A helical minibinder against the molybdopterin synthase sulfur carrier subunit

The target was the sulfur carrier subunit of molybdopterin synthase from Gilvibacter. Its binding site comprised several strands, neighbouring loops and the C-terminal tail.

Target sequence: MELQLKYFGRIAELTGKSEEVRSAAVDTVAALNDVLKKEYPGLAMASYSIAVDHEIVRGEYPLPAKAEVALLPPFSGG

Starting sequence of the 71-residue binder: SPAELAALRREIDRLGREGDPEKAAEVRRLLRRLSPEKLGAFTRIFFALPNPNAPPEEVLDFMIEAARWMN

Predicted complex (target, then binder):
């Protein structure tokens, strides 16, 4: 499946990019999260929400064959 | 929903007053370009993210980036 990934705020600093297109054999948000944390170890200690096709979702949410996925850190100061 | 959109507009006005009115104007401009469905999604994402006390410029920067991403 082909994923369009967008990294907001400090997540972009941890990945070194604001967006990427990624081909990955993952079928849930949790599986994608595991793949990203292996590629970008800084994400393992980070807090963020995930949106798929512009809706915030939980880890068991299935990934469509093509998806826009965003990693959204919390606002600072909290 | 109309209530959530009204709350979003009030928040943008506050962020302009307390932070950066030029960025608030840019947010308004970008949001007017979104389809009704995407504007609803933007509103839901914005209110789902925690921390109502974040610095106004940080919130405005997020809103600009998110509105551009959804466009």

All structures here, and the binding outcomes drawn from them, were computed rather than measured. In the starting model, binder helix 3 lay against target H54, E55, I56, L72 and F75, and the following loop met the tail. Helix 4 ran from target F75 and S76 across F8 to K6 and H54. Each candidate was made by mutating the best design so far and was compared with it.

The first candidate was F46L+E58A. Binder F46 had no steady contact, whereas E58 lay against target F75 and hydrogen-bonded to the side chain and backbone of S76. The pair lowered predicted affinity. L46 reached F75, but A58 only grazed it, and losing the hydrogen bonds probably outweighed the added packing.

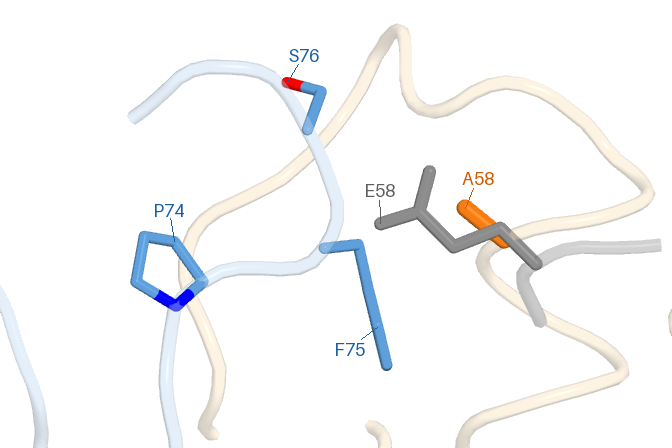
E58A beside target P74, F75 and S76, with the old side chain gray, the new one orange and target residues blue. Only one of the repeated predictions is pictured each time, with dashes for its possible hydrogen bonds; the description keeps to bonds found in a majority of the models.

L15S+A66L changed a helix 1 residue without steady contact and a helix 4 alanine touching target F8. It was expected to raise affinity and became the best design so far. L66 still met F8, while binder F46 and P50 gained contacts with target F75. Leucine may have covered the F8 ring better, although the two mutations were not separated.

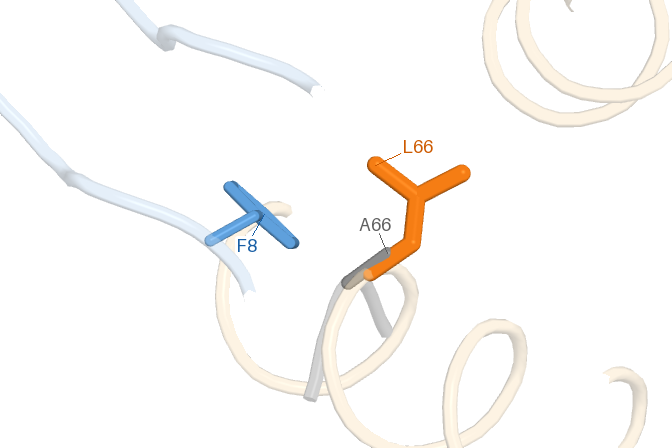
A66L beside target F8.

M70K replaced a helix 4 methionine resting on target H54. With it, the modelled binder held the target far less firmly. K70 kept that contact and even formed a salt bridge with target E68. Stripping water from a charged group may have cost more than the bridge returned.

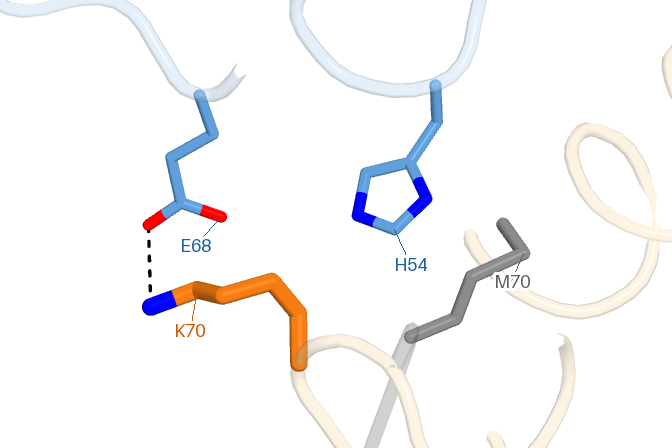
M70K beside target H54 and E68.

P50F altered a loop residue whose backbone hydrogen-bonded to that of target F75. The predicted interface became stronger, and the mutation was carried forward. F50 only brushed F75, but binder L49 gained packing against target I56 and F75, and binder N51 bonded to the target S76 backbone. Removing proline perhaps let these neighbours settle better.

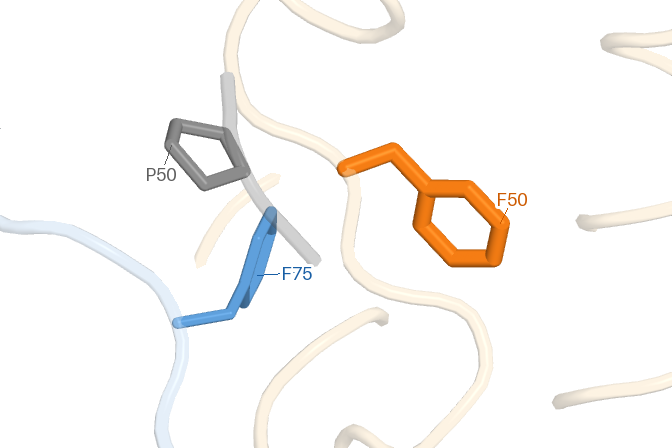
P50F near target F75, with the old binder laid onto the new pose.

In K38Q+A41H+W69L, the two helix 3 residues had only skimmed the target, while W69 on helix 4 lay across target K6, F8, H54, E68 and A70. When these were introduced, the computed complex was far weaker. The binder could not be placed reliably, so new contacts were unknown. Loss of the broad tryptophan ring was a plausible but unproven cause.

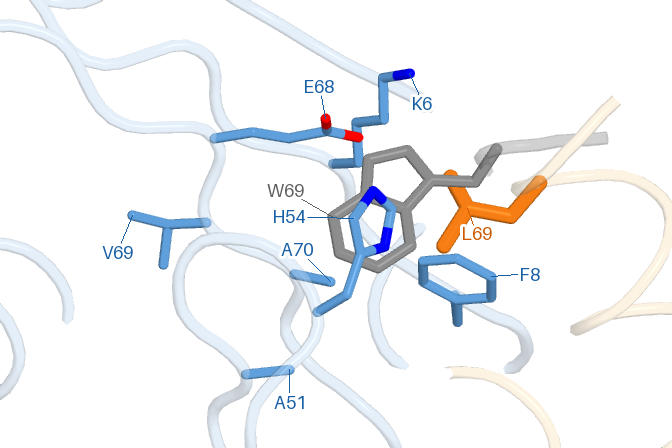
W69L with nearby target residues, including K6, F8, H54 and A70.

A54S+E58Q+L66V changed a loop alanine on target F75, the glutamate bonded to target S76 and the leucine on target F8. The prediction was much worse binding. S54 and V66 kept their partners, but Q58 lost the S76 hydrogen bonds, as did binder N51, suggesting a loosened grip on the tail.

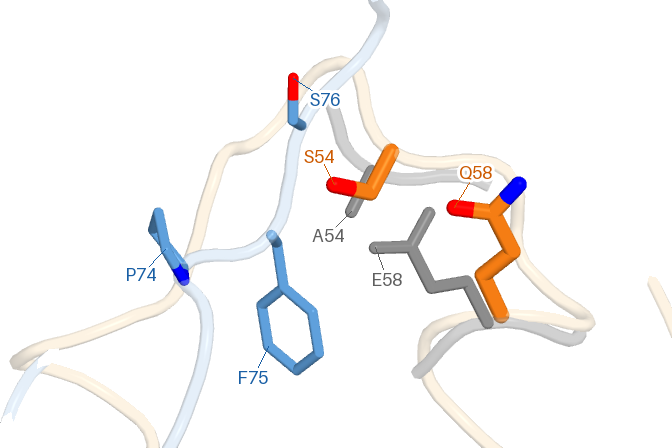
E58Q and A54S beside target P74, F75 and S76.

L66H changed only the leucine against target F8. It lowered predicted affinity. H66 still touched F8, though binder W69 lost contact with target E68. The more polar histidine was probably a poorer partner for a hydrophobic ring.

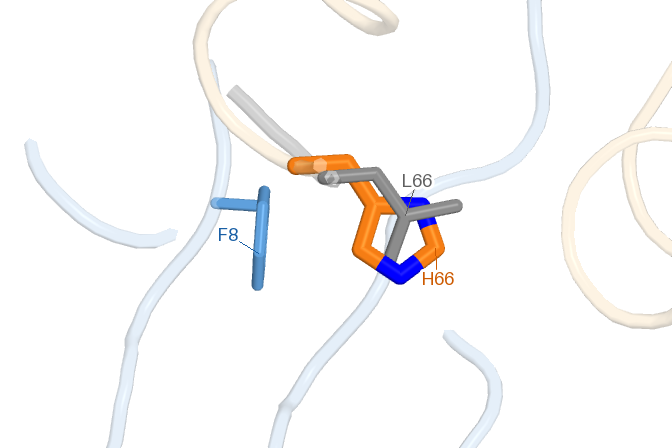
L66H beside target F8.

R44Q+L49I+F50A altered the arginine paired with target E55, the leucine against target I56, L72 and F75, and the phenylalanine brushing F75. It was expected to lower affinity. Q44 lost the salt bridge, I49 retained only F75, and A50 remained marginal. Either loss could have contributed.

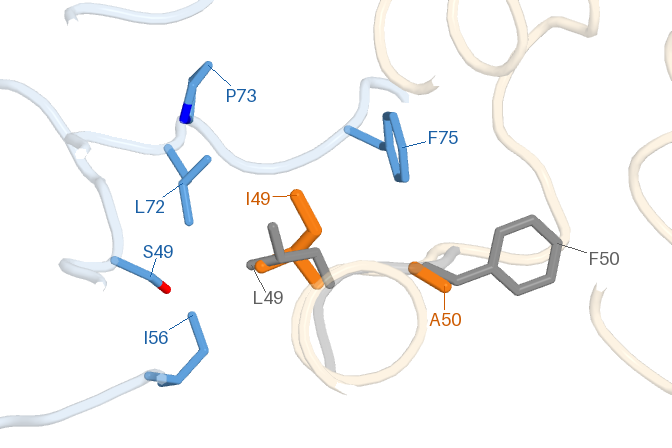
L49I and F50A near target I56, L72 and F75.

L39R placed a charge at a helix 3 position with no lasting target contact. The modelled binder held the target about as firmly, and the mutation was not kept. R39 also stayed clear of the target, which probably explained the tolerance.

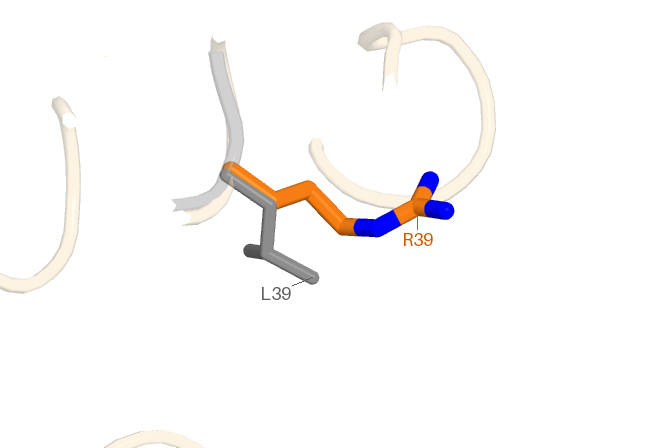
L39R, with no target residue close enough to draw.

F50N+E58K+L66P changed residues that respectively brushed target F75, bonded to S76 and rested on F8. Under these mutations, the predicted interface became far weaker. K58 made no hydrogen bonds to S76, P66 scarcely reached F8, and binder F62 lost F8. Proline may have distorted helix 4, compounding the damage at the tail.

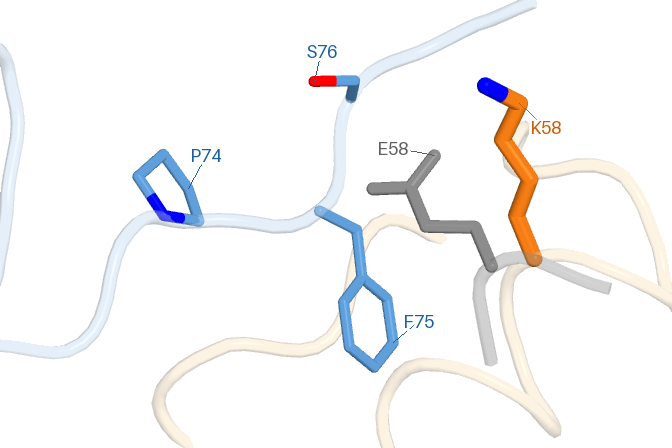
E58K beside target P74, F75 and S76.

N53E+E58K+F62W altered a loop asparagine touching target G78, the glutamate at target S76, and a helix 4 phenylalanine spanning target F8, L72 and F75. The computed complex was much weaker. E53 and K58 had no steady contacts, and W62 kept only F75. Lost tail bonds and an oversized ring were both possible causes.

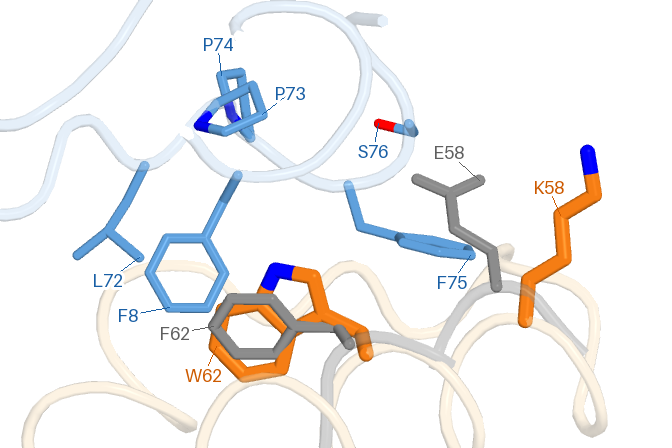
F62W and E58K near target F8, L72, F75 and S76.

E4L+T43A+N71Q changed positions in helix 1, helix 3 and the binder's C-terminus, none in steady contact with the target. The prediction was better binding, and this became the best design so far. The new residues made no steady contacts either, so the contacts did not explain the gain.

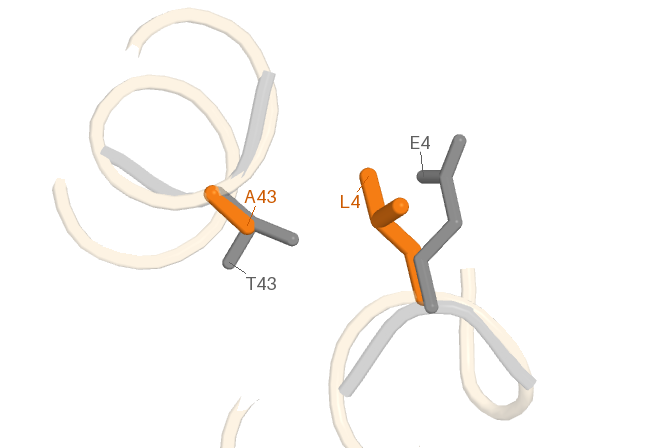
E4L and T43A, with no target residue close enough to draw.

R33Q+L49V+L66A changed a non-contacting helix 2 arginine, the leucine on target L72 and F75, and the leucine on target F8. Together they lowered predicted affinity. V49 no longer reached L72, while A66 still touched F8. The shorter side chains probably filled this hydrophobic surface less well.

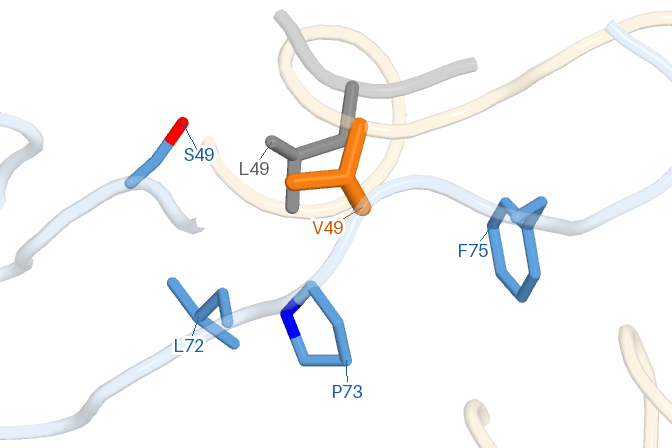
L49V near target L72 and F75.

E58M changed only the glutamate that lay on target F75 and bonded to S76. It was expected to lower affinity. M58 preserved the F75 packing but lost the S76 hydrogen bonds, and binder N51 lost its bond there too. This suggested that packing alone could not replace glutamate's polar role.

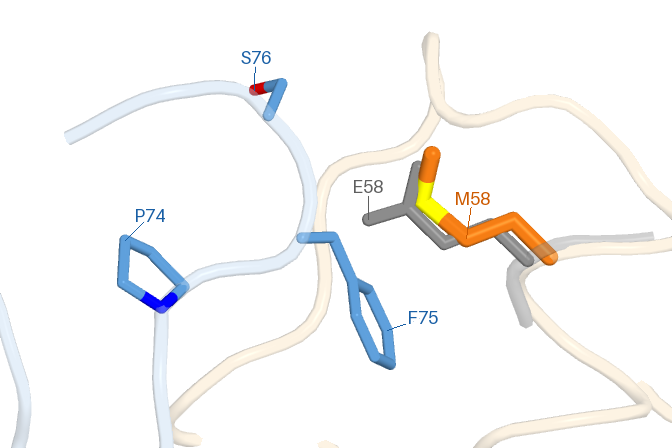
E58M beside target P74, F75 and S76.

M70Q substituted a neutral amide for the methionine on target H54. With it, the modelled binder held the target less firmly. Q70 retained the contact and added a hydrogen bond to H54. Taken with the lysine result, this implied that a nonpolar side chain suited the position better than an extra polar interaction.

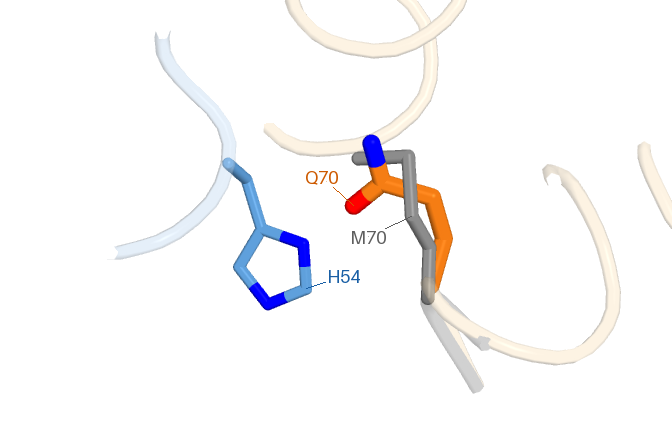
M70Q beside target H54.

A54R enlarged the loop alanine against target F75. The predicted interface became far weaker. R54 still touched F75 and bonded to the target P74 backbone, but binder F46 and E58 lost F75, and E58 lost its bond to the target S76 backbone. The long arginine probably crowded its neighbours away from the tail.

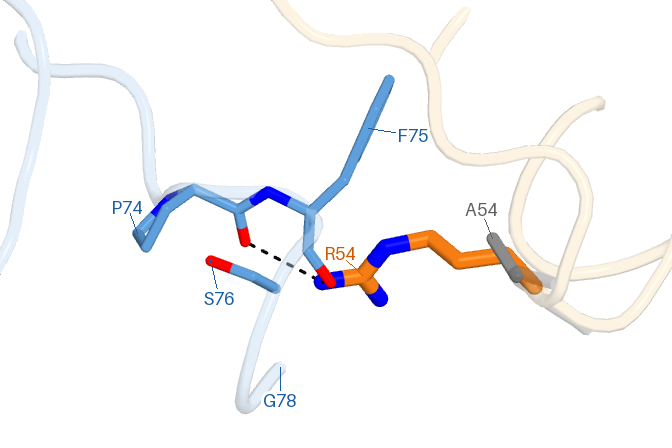
A54R beside target P74, F75, S76 and G78.

The best design overall carried E4L+L15S+T43A+P50F+A66L+N71Q. It was predicted to bind far better than the starting design, with a confidently modelled interface.

Final sequence: SPALLAALRREIDRSGREGDPEKAAEVRRLLRRLSPEKLGAFARIFFALFNPNAPPEEVLDFMIELARWMQ

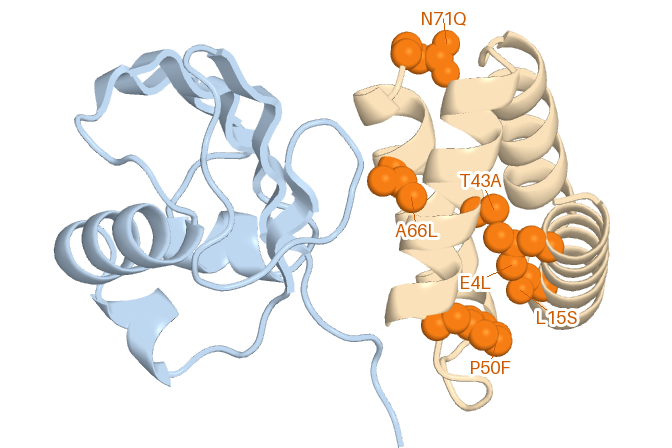
The final complex, with the target pale blue, the binder pale orange and side chains that differ from the start as orange spheres.

The predictions favored hydrophobic cover for target F8, L72 and F75. Binder F62 spanned all three, leucines at 49 and 66 met L72 and F8 respectively, and F46 and a small residue at 54 lay against F75. Around target H54, the favored binder offered I45, the broad ring of W69 and a nonpolar methionine at 70. The best-supported polar requirement was glutamate at 58, holding target S76 alongside binder N51: every candidate that replaced it fared worse. Binder R44 and E65 supplied salt bridges to target E55 and K6, though E65 was never varied, and positions 44, 46, 49, 62 and 69 changed only in combinations.

The models also preferred phenylalanine to proline at binder position 50. They argued against a bulky charged residue at 54, polar replacements at 66 and 70, and, less directly, proline within helix 4. A new hydrogen bond or salt bridge was not enough to improve predicted binding where it cost nonpolar cover or disturbed the hold on the target's tail.